Shaping a nanobody against a peptidylprolyl isomerase

The starting design is a 119-residue nanobody that rests its CDR2 loop and neighbouring framework against an aromatic, loop-rich face of a eukaryotic peptidylprolyl isomerase. Structures and outcomes alike are computed, with each change in binding reflecting how a structure predictor rates that variant's interface. Numbering is sequential along each chain, not an antibody scheme.

Target: MGVTKEILAAGDGPAPTKGATVTVHCTGYGKDNDLQQKFWSTKDPGQEPFAFRVGLGQVIKGWDEGVLGMKLGEKARLTCSPDYAYGAGGFPAWGYPFFFYCPNSTLIFEIEVLKIE

Starting nanobody: EVQLVESGGGVVQPGGSLRLSCAASGSTFNILASAWYRQAPGKQRELVALIDFLGITDSADSVKGRFTISRVNAKDTVYLQMNSLRPEDTALYYCYMYLNEDGRTYNYWGQGTLVTVSS

From CDR2, F53, L54 and I56 lie in a hydrophobic hollow lined by target F39, W40, F50, V59, I60, W63 and Y86, while binder D52 hydrogen-bonds to target Y86 and Y101. Binder A33, A35, Y37 and Y96 meet the target loop carrying F91, P92 and W94. In CDR1, N30 hydrogen-bonds to the backbone of target L56, and in CDR3, Y98 does so to that of target Y86. Each variant is made from the best design so far, the baseline, and compared with it.

1. With L to M at position 54, D to Y at 58 and Y to T at 96, predicted affinity is lower. These binder sites had touched target W40, F50 and W63, target F99, and target F91 and P92, respectively. The variant cannot be placed reliably, so no particular lost contact explains the result, and the starting design stays.

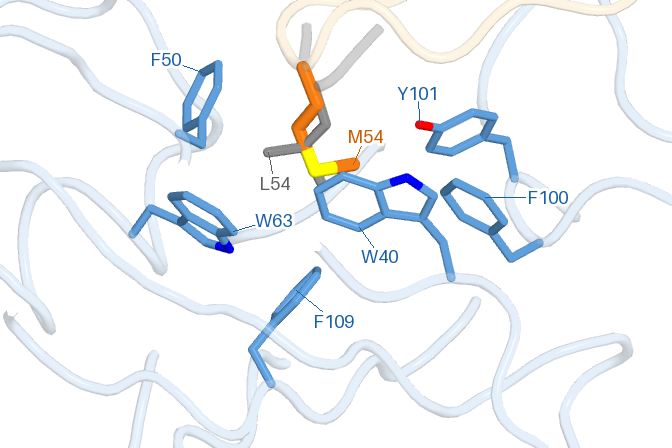
L to M at binder position 54 near target W40, F50 and W63, with the old side chain gray, the new one orange and target residues blue. Throughout, dashed lines are the polar contacts of just the one model drawn; the text goes by what most predictions agree on, which may be fewer bonds.

2. Replacing N with D at position 30, Y with W at 96 and Y with N at 98 makes the modelled interaction weaker. Binder D30 loses the hydrogen bond to the target L56 backbone, perhaps because aspartate lacks the amide's donor group. Binder W96 keeps target F91 but not P92, and N98 only grazes target Y86. Any of these losses could contribute.

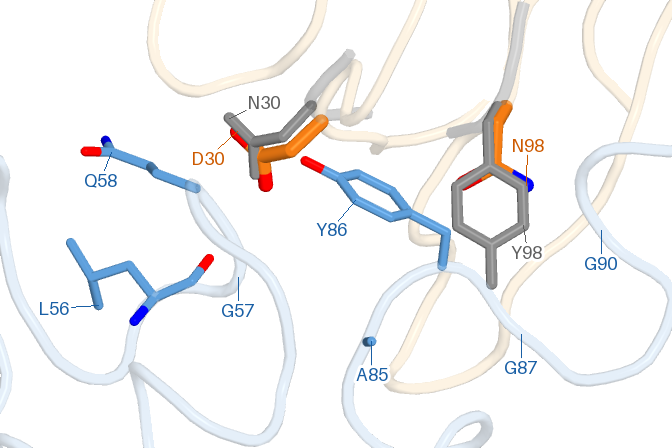
N to D at position 30 and Y to N at 98, with target L56, Q58 and Y86.

3. For I to V at position 31, A to G at 33 and L to F at 50, predicted affinity is higher. Binder V31, like its predecessor, has no lasting contact, and G33 now just brushes target F91. Binder F50 in CDR2 exchanges target F98 and Y101 for F91, P92 and F100, ring-shaped partners that suit a phenyl group. As the nanobody resettles, its L32 backbone gains a hydrogen bond to target Y86, and its Y37 switches from the target's P92 backbone to that of A93. The new ring is a plausible cause, though not isolated. All three replacements enter the baseline.

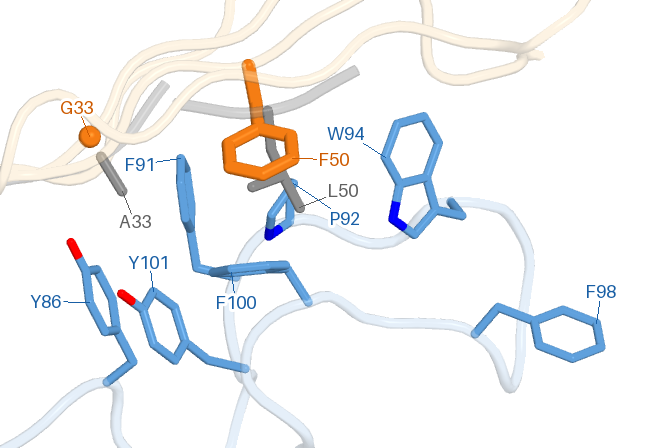
L to F at position 50 and A to G at 33, with target F91, P92 and F100.

4. The modelled interaction gets much weaker with D to V at position 52, D to N at 58 and Y to N at 98. Valine cannot keep binder D52's hydrogen bond to target Y101 and touches only F91. Binder N58 adds little, while N98 still bonds to the target Y86 backbone but leaves F91. The pose moves, and the missing polar anchor at 52 may be part of the cost.

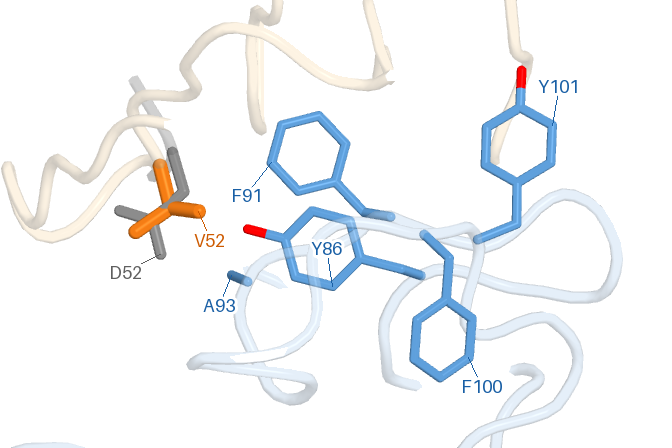
D to V at position 52, with target F91 and Y101.

5. Combining D to R at position 52, D to E at 58 and Y to F at 98 leaves predicted affinity far lower, with no dependable docking. Arginine puts a long, positive side chain where a short acid bonded to target Y101, which may be disruptive, although the other replacements could share the blame.

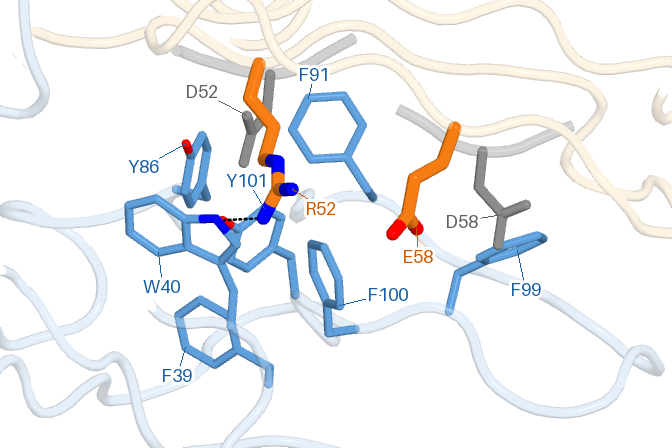
D to R at position 52 and D to E at 58, with target F99, F100 and Y101.

6. With D to F at position 58 and Y to R at 98, the modelled interaction weakens sharply. Binder F58 reaches target F99, where the aspartate had no lasting partner. Binder R98 keeps the hydrogen bond to the target Y86 backbone but no longer lies against Y86 and F91, and the bonds from binder L32 and Y37 disappear. The added aromatic contact apparently cannot offset these losses.

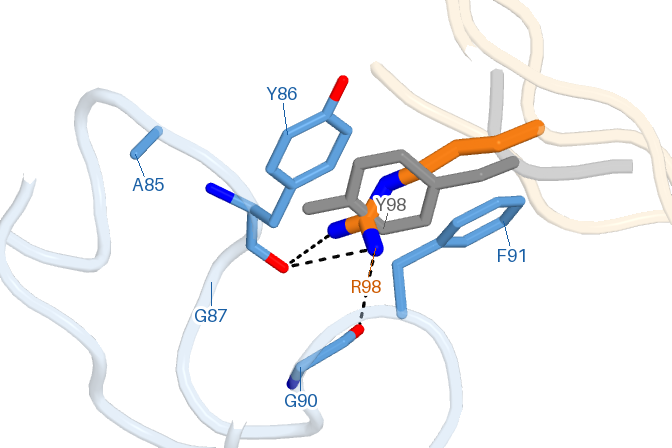
Y to R at position 98, with target Y86 and F91.

7. Changing F to W at position 50, F to T at 53 and D to T at 58 brings a large fall in predicted affinity. No trustworthy pose emerges. Binder F53 had nestled among target V59, I60, W63 and Y86, a space threonine would probably underfill, and tryptophan may crowd the site at 50.

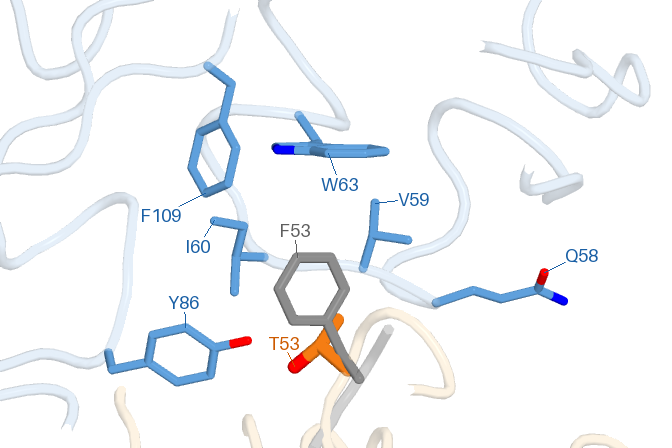
F to T at position 53, with target V59, I60, W63 and Y86.

8. After L to M at position 54 and Y to R at 96, predicted affinity is much lower. Binder M54 retains target W40 and W63 but loses target F50, and R96 gives up target F91 for a glancing touch on A93. In the altered pose, the binder F53 backbone also loses its bond to target Y86. Flexible chains may fit these aromatic surfaces less snugly than the originals.

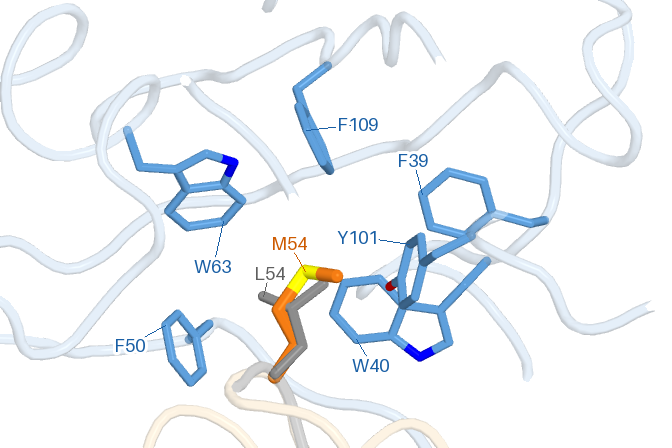
L to M at position 54, with target W40, F50 and W63.

9. The replacements L to Y at position 54, D to I at 58 and N to A at 100 greatly weaken the modelled interaction, and the docking becomes uncertain. Of these binder sites, only L54 had substantial contacts, so a bulky tyrosine among target W40, F50 and W63 is a reasonable suspect.

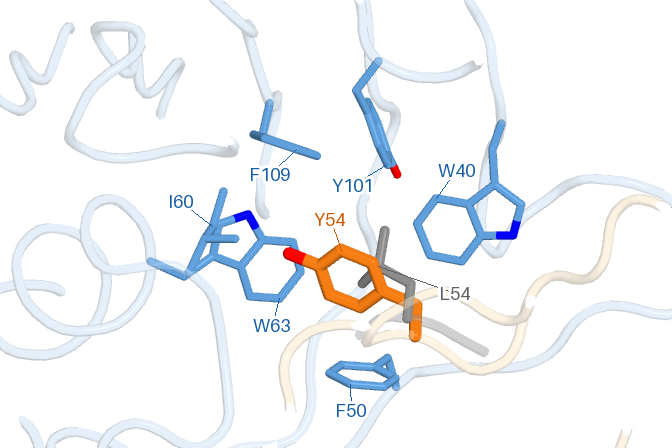
L to Y at position 54, laid onto the baseline's pose, with target W40, F50 and W63.

10. Predicted affinity is lower with G to Y at position 33 and F to V at 50. Binder Y33 gains contact with target Y86, G90, F91 and P92, including backbone hydrogen bonds, but V50 retains only F91. The nanobody shifts, losing the bonds from its L32 and Y37. A well-connected new side chain need not improve the whole interface.

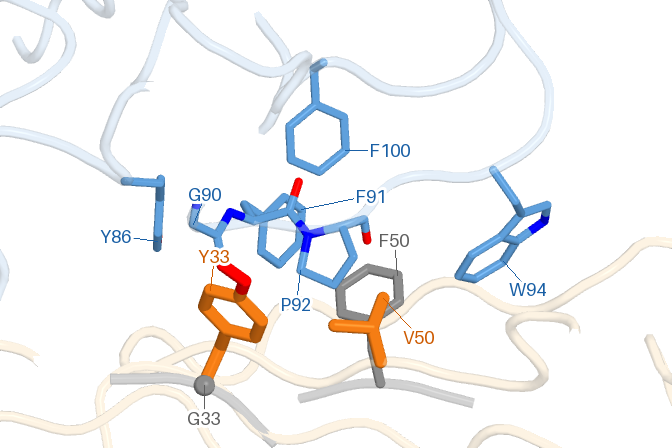
F to V at position 50 and G to Y at 33, with target G90, F91 and P92.

11. With F to Y at position 53, I to M at 56 and Y to I at 98, the modelled interaction is far weaker and no pose is convincing. Tyrosine would bring a hydroxyl into the greasy site by target V59, I60 and W63. Binder I56's fit against target F39, W40 and F100 is also at stake, as is binder Y98's hydrogen bond.

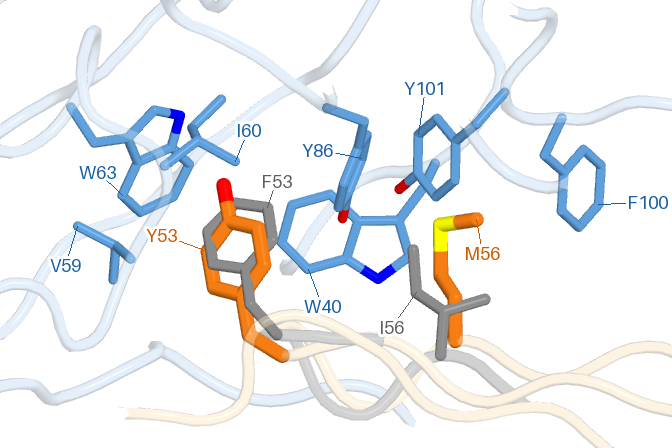
F to Y at position 53 and I to M at 56, with target W40, W63 and F100.

12. Substituting F to N at position 53, Y to H at 98 and N to G at 100 cuts predicted affinity steeply. The placement is again unresolved. A small polar amide seems a poor substitute for the ring beside target I60 and W63, although it is not tested alone.

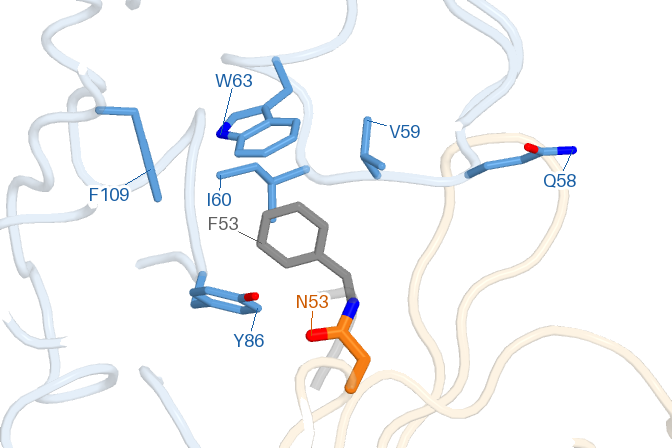
F to N at position 53, with target V59, I60 and W63.

13. For F to R at position 50, F to M at 53 and Y to L at 98, the modelled interaction gets much weaker, without a credible pose. Each replacement removes a binder ring that lay against target Y86 or F91. Methionine and leucine remain hydrophobic, but may lack the shape these sites need, and arginine adds charge to a nonpolar patch.

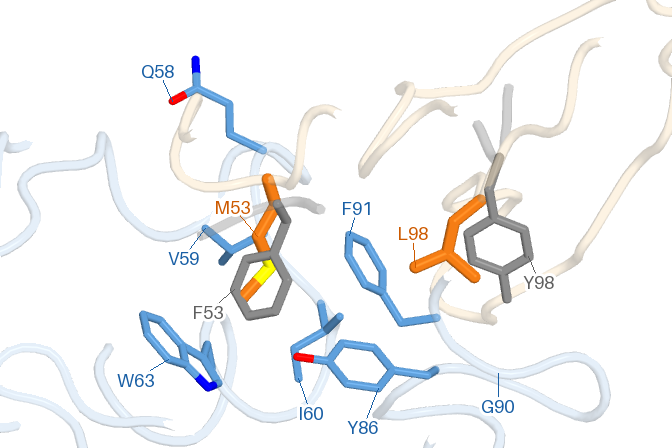
F to M at position 53 and Y to L at 98, with target W63, Y86 and F91.

14. Pairing I to E at position 51 with D to N at 52 makes predicted affinity far lower. Binder position 51 only skims target F91 either way, though a charge there could disturb the nanobody's own fold. Binder N52 loses the bond to target Y101 and touches W94 instead, while binder F50 and I56 both leave target F100.

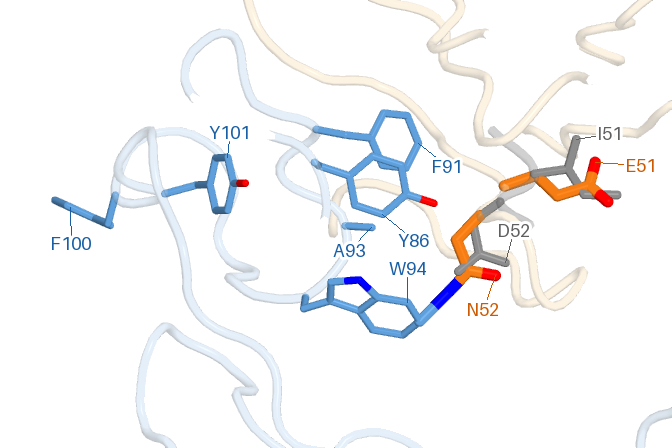
D to N at position 52 and I to E at 51, with target F91, W94 and Y101.

15. With F to L at position 50 and D to N at 52, the modelled interaction weakens considerably. In a changed pose, binder L50 meets target F91, W94 and Y101 but not P92 or F100. Binder N52 lies against target F99 and F100, again without the Y101 bond. This recurrence suggests that the carboxylate matters, since the similarly sized amide does not reproduce its role.

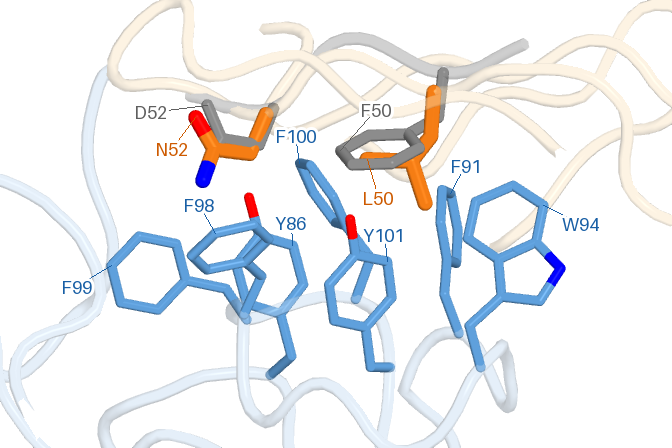
F to L at position 50 and D to N at 52, with target F91, F100 and Y101.

16. With L to G at position 32 and Y to N at 98, the modelled interaction gets stronger. Binder G32 surrenders target V59 but keeps its backbone bond to Y86, and N98 preserves the tyrosine's contacts with target Y86 and F91, hydrogen bond included. The pose adjusts, and binder N30 leaves target L56 and Q58 to bond with the V59 backbone and touch I60 and K61. Removing the leucine may let CDR1 settle closer. Asparagine at 98 also appeared in variants 2 and 4, so its value may depend on its companions. Both replacements join the baseline.

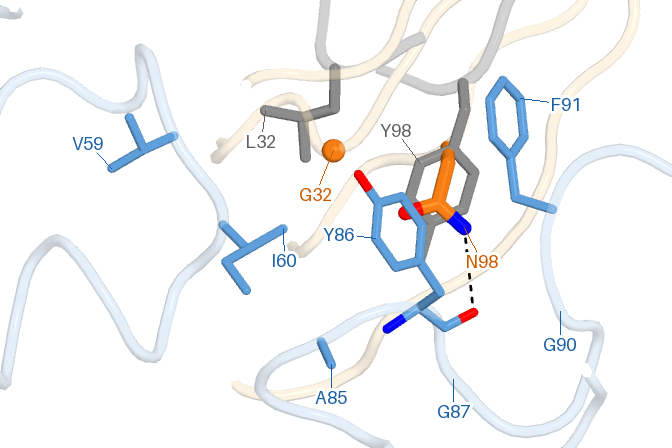
Y to N at position 98 and L to G at 32, with target V59, Y86 and F91.

17. Predicted affinity drops a long way with F to H at position 29, F to E at 50 and L to G at 54. The complex has no well-defined arrangement. Binder F29 was peripheral, but glutamate brings charge toward target F91, P92, W94 and F100, and glycine removes the side chain against target W40 and W63. Both changes are plausibly costly.

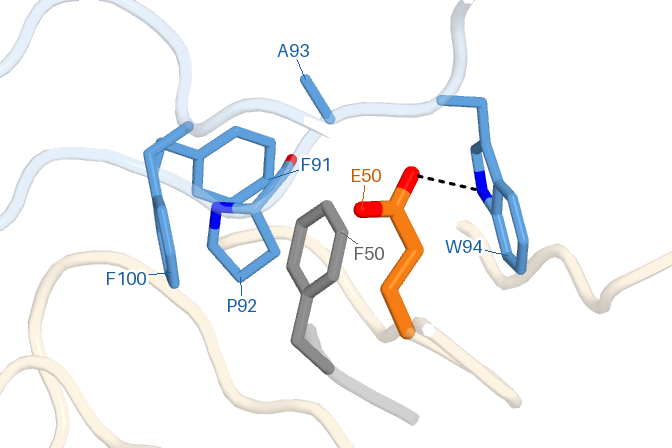
F to E at position 50, with target F91, P92, W94 and F100.

18. Changing N to R at position 30 and L to N at 54 leaves the modelled interaction far weaker and the pose indeterminate. Binder N30 had hydrogen-bonded to target D64 and the V59 backbone. Arginine might complement D64 in charge yet be too long for that spot, while asparagine puts a polar group against the target's tryptophans.

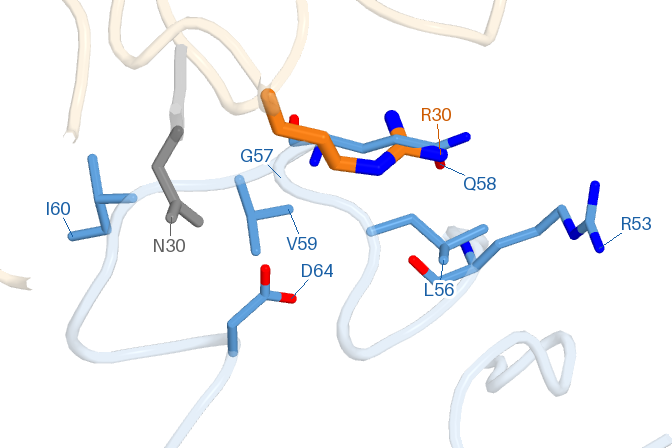
N to R at position 30, laid onto the baseline's pose, with target G57, V59 and D64.

The best design is variant 16, carrying V31, G32, G33, F50 and N98. Its predicted affinity is far higher than the start's, and its interface is modelled with confidence.

Final nanobody: EVQLVESGGGVVQPGGSLRLSCAASGSTFNVGGSAWYRQAPGKQRELVAFIDFLGITDSADSVKGRFTISRVNAKDTVYLQMNSLRPEDTALYYCYMNLNEDGRTYNYWGQGTLVTVSS

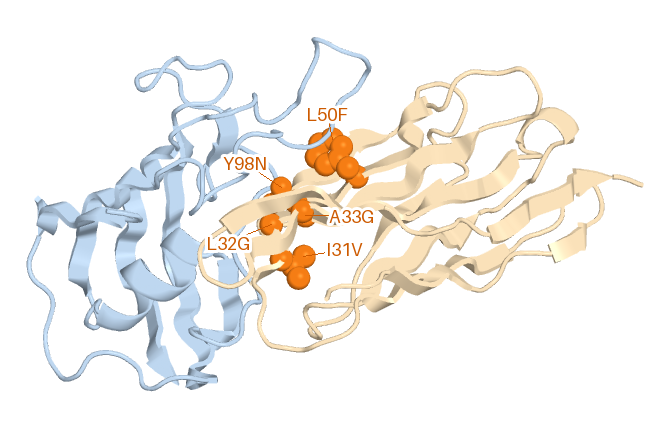
The final complex, with the target pale blue, the binder pale orange and side chains that differ from the start as orange spheres.

The predictions favor a close hydrophobic fit from CDR2: phenylalanine at binder position 53 against target V59, I60, W63 and Y86, leucine at 54 against W40 and W63, and isoleucine at 56 against W40 and F100. The target's F91 to W94 loop suits phenylalanine at binder 50 and tyrosine at 96. Around these, the favored polar anchors are binder D52 to target Y101, N30 to D64 and the V59 backbone, Y37 to the A93 backbone, and N98 to the Y86 backbone. Glycines at binder 32 and 33 accompany the best fit.

The predictions argue against removing the acid at 52, or putting charged, polar or differently shaped side chains at 50, 53 and 54. No variant altered at 58 improves, even with an added contact. Because every variant combines replacements, these preferences are inferences from recurring patterns rather than isolated effects.